# Side-chain preferences of a minibinder against phosphopantetheinyl transferase

The target was phosphopantetheinyl transferase (holo-ACP synthase), the enzyme that transfers the phosphopantetheine arm of coenzyme A to acyl carrier protein.

Target sequence: MVGNDLVDLNEARRTSNWQRPRYLDKIFTSNEQGYIKDAENSFRMIWRLWSMKEAAYKLYTQIYPNRFYNPLGLECEVTDQSGLVKFKDFLCYVETKETLHYILSEARLNPQSLGSAIIKFKCTGQREQSEELKTRLLHGVNDSYQLKKNKMGVPSLTNGKQLLSVSLTHHGSYGAFVIG

Starting 76-residue minibinder: SMLEKLKSLSKSEAKRKFRAAADELKEQDEIGDSAYNLASTFIDLDDEDFDDDDIADVLFILQKSDKEVADKVLNQ

In silico complex, binder last:
């Protein structure tokens, strides 16, 4: 079971006025707003926390296939580049990779390495990027695997005998996948 | 401006129209999951918590996927 979320930092800088207090109150808990205030770069911490919530939600929907999203309910705890997300009795571990250009969070149930890749797109269309990402994913696995989606739109890889958890994400000029 | 016209709608009407626009973009694969969830966070607020700044934020998010979204919402 896996989830991921990628944030293109240049694209994110154009998207919102995160300095507005009511904006943060609707997304982040008081404890998370403490992380944001205390961070060396508050902008990066905002998007790290957001990417953690998104990655955890995607993992959660692989276990409980329903359409529920409440960012205030997805409580993040951060330690260096590692962290965890709690929601009711649910808990997952998140690793976050930051570069000059993107933030990538990857969620898993156990603290272990995941197979992952990051792609810089040349195309700009939402659908074109989705198809390129799927093509790259399928090239990275045995030819017998197919990408399937359940009725809730949750993707997985299967060869008829084995099922691999997968998560795909893209934003701005970047995309990523993770295989569990 | 189109933003000022959107702010003149009732909160209930604005949320309903934005929900329809966001869901259409999602169904057509024209908006990414993160942007859709961010817009939904504001759209799904209770009416007493949904204000003019939230209208502006939702519009800003959705316009990245569809520059004509304000016109579509106002003409629905």
């Amino acid at each position: 079971m896996v989830g991921n979320d990628l944030v293109d930092l240049n694209e994110a800088r154009r998207t919102s006025n995160w300095q507005r207090p009511r904006y943060l109150d609707k997304i982040f808990t008081s404890n998370e707003q403490g992380y944001i205030k205390d961070a060396e770069n508050s902008f990066r911490m905002i998007w790290r926390l957001w990417s953690m919530k998104e990655a955890a939600y995607k993992l959660y929907t692989q276990i409980y296939p329903n359409r529920f999203y409440n960012p205030l309910g997805l409580e993040c705890e951060v330690t260096d580049q590692s962290g965890l997300v709690k929601f009711k009795d649910f808990l997952c571990y998140v690793e976050t990779k930051e570069t000059l250009h993107y933030i990538l969070s990857e969620a898993r149930l156990n603290p272990q390495s995941l197979g992952s890749a990051i792609i810089k797109f040349k195309c700009t269309g939402q659908r074109e990027q989705s198809e390129e990402l799927k093509t790259r994913l399928l090239h990275g696995v045995n030819d017998s695997y197919q990408l399937k989606k359940n009725k809730m739109g949750v993707p997985s890889l299967t060869n008829g005998k084995q099922l691999l958890s997968v998560s795909l994400t893209h934003h701005g000029s970047y995309g990523a996948f993770v295989i569990g | 401006s189109m933003l000022e016209k959107l702010k003149s709608l009732s909160k209930s009407e604005a949320k309903r129209k934005f929900r329809a626009a966001a869901d259409e973009l999602k169904e057509q694969d024209e908006i990414g999951d993160s942007a859709y969830n961010l817009a939904s966070t504001f759209i799904d607020l209770d009416d007493e918590d949904f204000d003019d700044d939230d209208i502006a934020d939702v519009l800003f998010i959705l316009q990245k996927s569809d520059k004509e979204v304000a016109d579509k919402v106002l003409n629905q």

The site on the target included a basic stretch (R14, R20, R22 and K26), several aromatic residues (Y23, W47, W50 and Y69) and a helix carrying R127. All structures and binding effects described here were computed rather than measured, so however plausible they look, they remain predictions. Each mutant carried one substitution and was compared with the parent, meaning the best design at that point.

## Helix 4 beside target R14 and T15

For F60L, the predicted outcome was a large gain of affinity over the starting design. On binder helix 4, F60 had lain against target R14, T15 and S16, whereas leucine touched only T15. Elsewhere, binder D51 gained a salt bridge to target R20. The smaller side chain may have let the helix settle more comfortably, since touching more residues need not mean fitting better. This mutant became the parent.

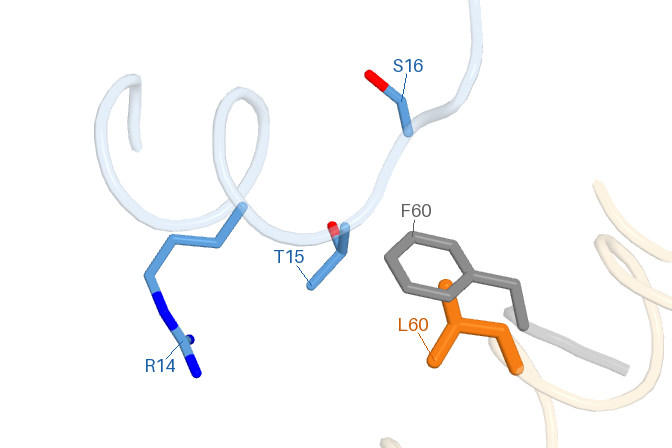
F60L beside target R14, T15 and S16, with the old side chain in gray, the new one in orange and target residues in blue. The close-ups each come from a single predicted structure, whose polar contacts are dashed; the text counts only contacts that most of the models share.

## Helix 3 and the target tryptophans

With L38H in place, the binder was predicted to roughly match the parent. L38, on binder helix 3, rested against target W47 and W50. Histidine kept those contacts and added a hydrogen bond to target Y23, but binder N37 lost its packing against W50. The new bond may only have offset that loss and the cost of burying a polar ring. Leucine stayed.

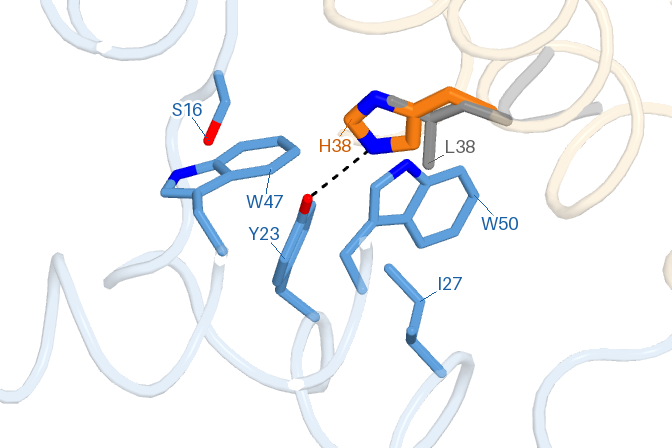
L38H with target Y23, W47 and W50 among the surrounding residues.

S34Y, compared with the parent, was predicted to reduce affinity sharply. This helix 3 serine had hydrogen-bonded to target W50 and sat against E54. Tyrosine instead touched target V7, W47, W50 and H171, without the hydrogen bond, and binder L60 lost contact with target T15. The bulky ring probably shifted the binder at a spot better suited to a small polar group, and it was not kept.

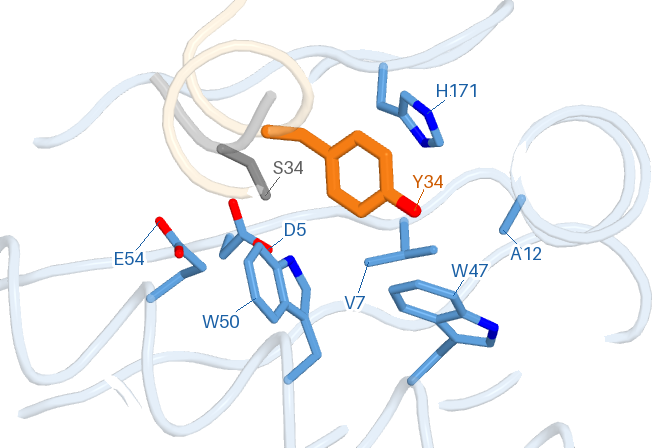
S34Y among target V7, W47, W50, E54 and H171.

## Around target R20, Y23 and K26

The modeled complex suggested that L45D bound far more loosely than the parent. L45, in the binder loop after helix 3, had leaned on target K26, and aspartate formed a salt bridge with that lysine. Binder T41 also gained contact with K26, and the backbone of binder D49 hydrogen-bonded to target R22. However, binder D51 lost its salt bridges to target R20 and K26, and binder D54 no longer packed against K26. Another carboxylate likely competed with the acids already there, while giving up nonpolar contact with the lysine. The parent kept L45.

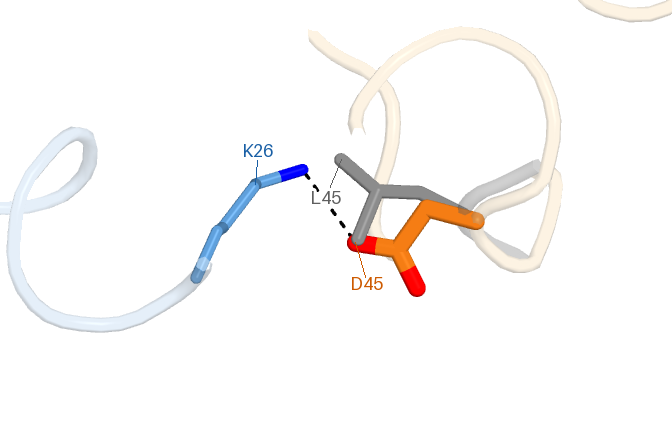
L45D next to target K26.

For D57Q, the prediction was essentially no change in affinity. The aspartate on binder helix 4 had formed a salt bridge with target R20. Glutamine exchanged it for hydrogen bonds to the backbone of target T15 and N17, plus contact with S16 and Y23. The two arrangements seemed to be worth about the same, and D57 was retained.

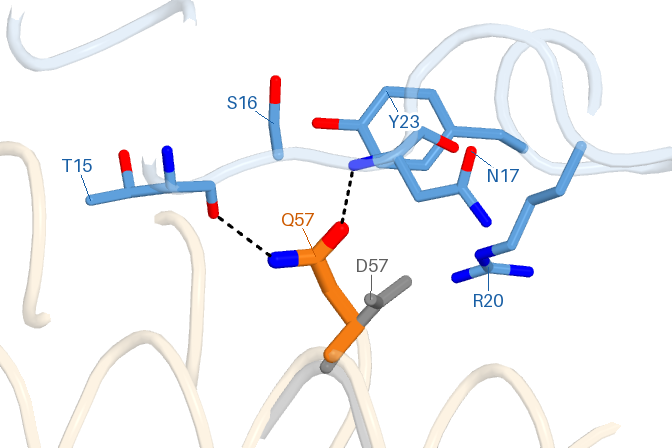
D57Q with target T15, S16, N17, R20 and Y23.

With F42T in place, the binder was predicted to fall far short of the parent. F42, on binder helix 3, lay against target Y23 and K26, where a phenyl ring could complement both the tyrosine ring and the lysine's hydrocarbon stem. The mutant could not be placed reliably on the target, so its contacts were unknown. A short, branched threonine presumably could not cover the same surface, and F42 stayed.

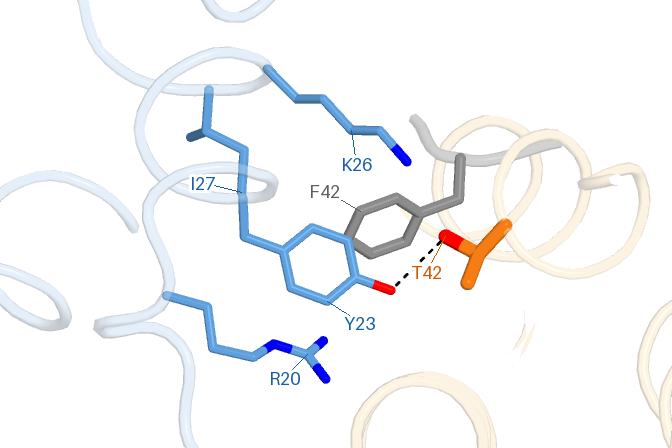
F42T in the region of target R20, Y23, K26 and I27.

D53G was predicted to enhance affinity relative to the parent. On binder helix 4, D53 had touched target R20 without forming a salt bridge. Glycine made a backbone hydrogen bond to that arginine, and binder D57 gained a hydrogen bond to the backbone of target N17. Removing the side chain may have given R20 better access to the main chain. The new parent carried F60L and D53G.

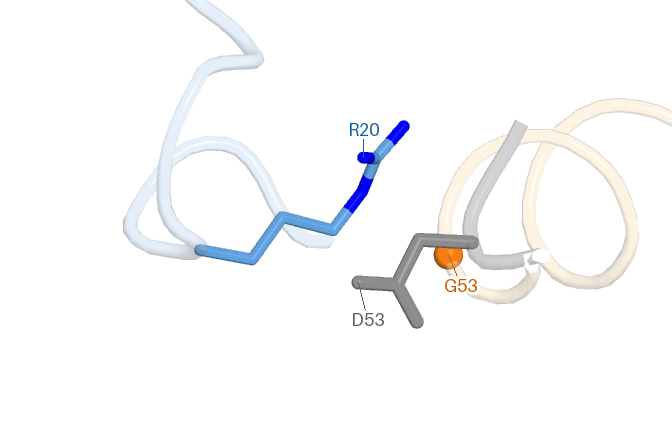
D53G beside target R20.

## The loop at target R127 and the helical face

Modeling suggested that D29N loosened binding compared with this parent. D29, in the binder loop before helix 3, made a main-chain hydrogen bond with the backbone of target R127 and a hydrogen bond to S130, although it sat near the negative charge of target E131. Asparagine removed that repulsion but lost these bonds and merely rested against R127. Binder D57 also lost its bond to the target N17 backbone. The hydrogen bonds apparently mattered more than the charge relief, so D29 remained.

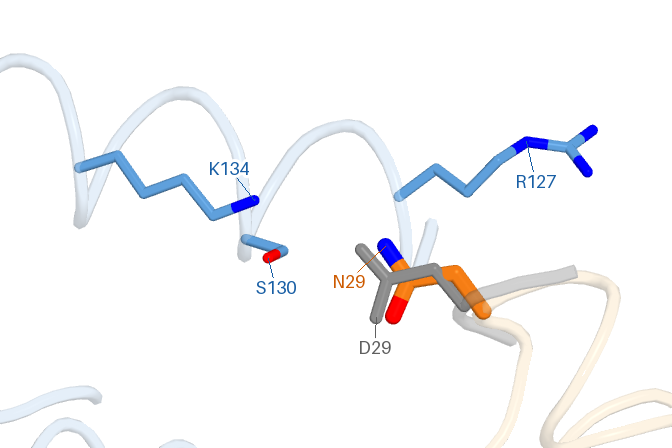
D29N with target R127, S130 and K134.

For F42H, the predicted outcome was a large loss of affinity. Histidine kept the phenylalanine's contact with target Y23 but not with K26. Farther away, binder D29 lost its backbone bond to target R127 and moved away from E131, and binder S34 lost a hydrogen bond to target D5. A smaller, more polar ring seemed unable to hold helix 3 in the same position, and the substitution was dropped.

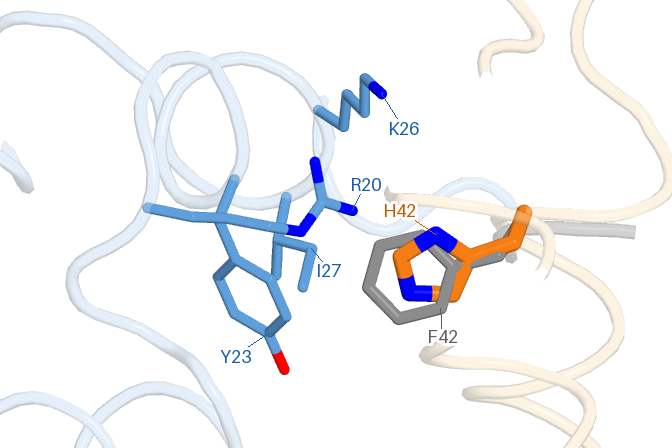
F42H with target R20, Y23, K26 and I27.

With E30T in place, the binder was expected to underperform the parent. The glutamate in the binder loop had formed a salt bridge with target R127, while the shorter, neutral threonine found no consistent partner. Neighboring D29 also lost its hydrogen bonds to target R127 and S130 and its proximity to E131. This suggested that the salt bridge helped hold the loop against the target helix. E30 was kept.

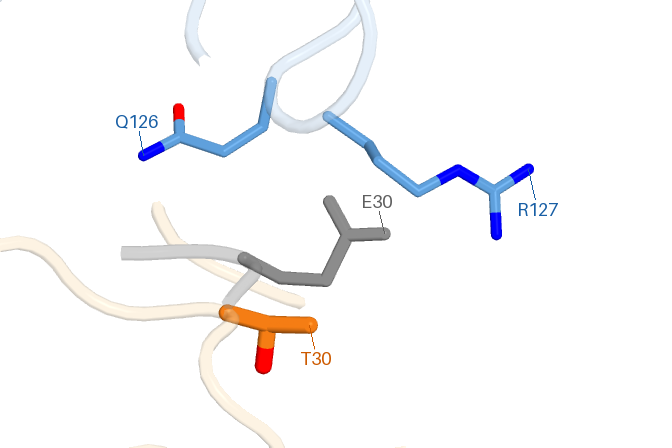
E30T near target Q126 and R127.

L60F, which restored the starting residue, was predicted to reduce affinity greatly against the parent. Both side chains touched target T15, so the local contacts did not explain the difference. Binder D57 gained contact with target R20, but binder D29 lost its backbone bond to target R127, and binder S34 lost its interactions with target D5 and E54. The larger ring may have altered how the whole binder sat. The result agreed with the earlier comparison at this position, and leucine stayed.

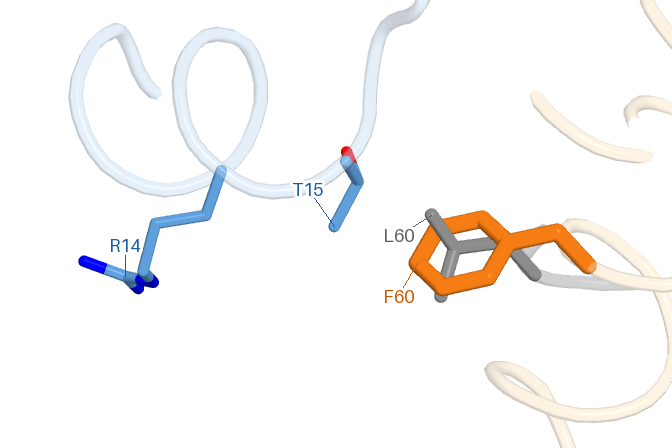
L60F beside target R14 and T15.

The modeled complex pointed to weaker binding for D29Q than for the parent. Glutamine only grazed target Q126, R127, E131 and K134, without the aspartate's hydrogen bonds to R127 and S130. Both neutral amides had now fared worse, so extra length alone was an unlikely cause. The short carboxylate probably supported the loop geometry, and it was retained.

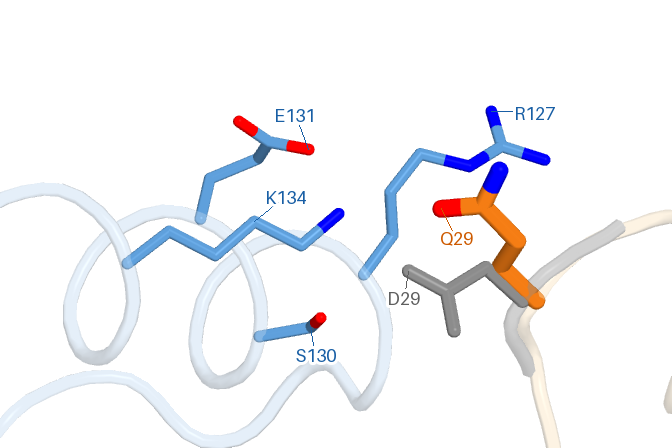
D29Q with target R127, S130, E131 and K134.

## Helix 3 on the aromatic patch

For L38E, the prediction was a steep loss of affinity. Leucine had contacted target W47 and W50, but glutamate kept only W50. Binder S34 and N37 lost their packing against target E54 and W50, respectively, and binder D29 lost its backbone bond to target R127. Since histidine had been tolerated here, the likely problem was burying a negative charge against the tryptophans, more than polarity itself. The parent was unchanged.

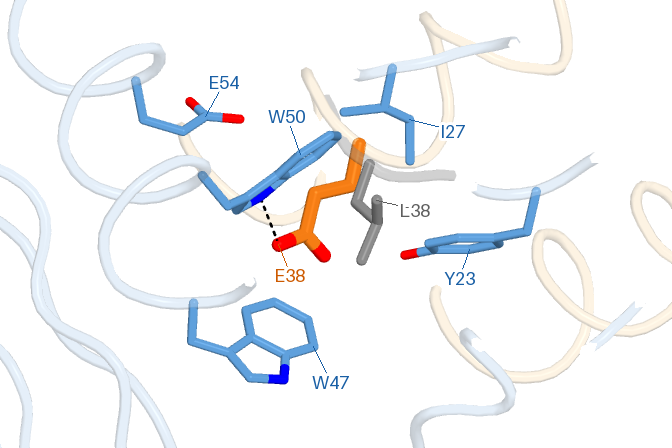
L38E among target Y23, I27, W47, W50 and E54.

With F42L in place, the binder was predicted to trail the parent by a wide margin. Leucine only brushed target Y23 and K26, where phenylalanine had been well seated. Hydrogen bonds from binder D29, S34 and G53 to target R127, D5 and R20, respectively, also disappeared. Taken with threonine and histidine, this suggested that the position needed a large, flat and nonpolar side chain. F42 stayed again.

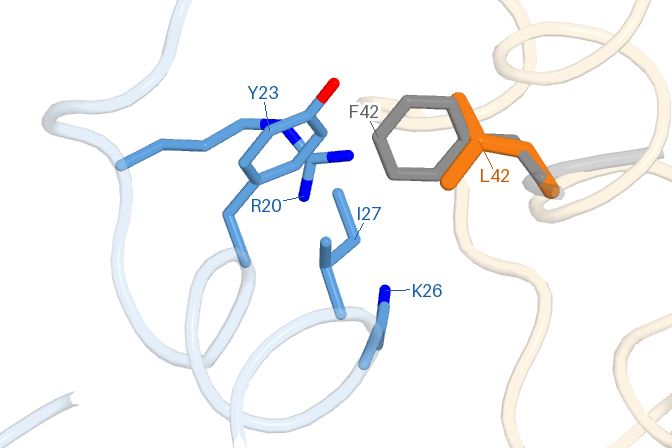
F42L with target R20, Y23, K26 and I27.

## Helix 4 near target E11 and R14

K64S, compared with the parent, was predicted to enhance affinity. The lysine on binder helix 4 had lain against target E11 and T15, with its positive charge close to target R14. Serine made only glancing contact with these residues, and binder D57 gained packing against target N17. Relief of charge repulsion plausibly outweighed the lost contact, and the substitution was carried forward.

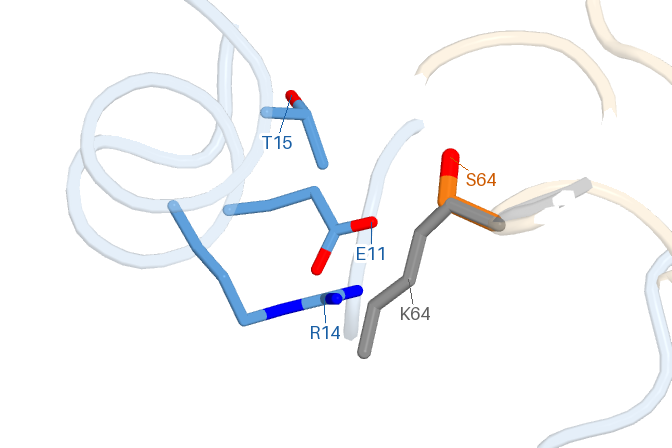
K64S beside target E11, R14 and T15.

## The interface as a whole

The best design combined F60L, D53G and K64S. It was predicted to bind far better than the starting design, and its interface was modeled with confidence.

Final sequence: SMLEKLKSLSKSEAKRKFRAAADELKEQDEIGDSAYNLASTFIDLDDEDFDDGDIADVLLILQSSDKEVADKVLNQ

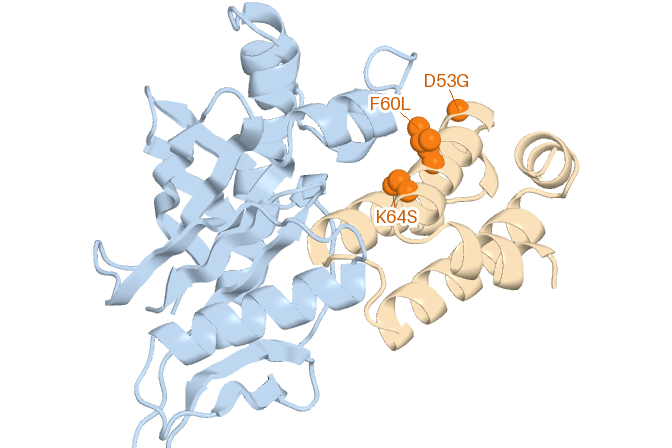
The whole final complex, with the target in pale blue, the binder in pale orange and the side chains that differ from the start as orange spheres.

The predictions favored a nonpolar center on and just after binder helix 3: phenylalanine at 42 against target Y23 and K26, leucine (or histidine) at 38 against the tryptophans, and leucine at 45 against K26. At binder position 34, they favored a small, hydrogen-bonding serine over tyrosine.

Around that center, the preferred design used binder D29 and E30 to hold the target's R127 helix. Binder D51, D54 and D57 paired with the target's basic stretch, although glutamine served about as well at 57 and the other two were never varied. On helix 4, the predictions favored smaller residues than the starting ones, with glycine at 53, leucine at 60 and serine at 64.

The changes they disfavored were aromatic bulk at binder positions 34 and 60, smaller or more polar replacements for F42, neutral replacements for D29 or E30, and a lysine at 64 beside target R14. Despite the site's many positive charges, they also argued against putting acids at 38 or 45, where nonpolar contact appeared to be worth more.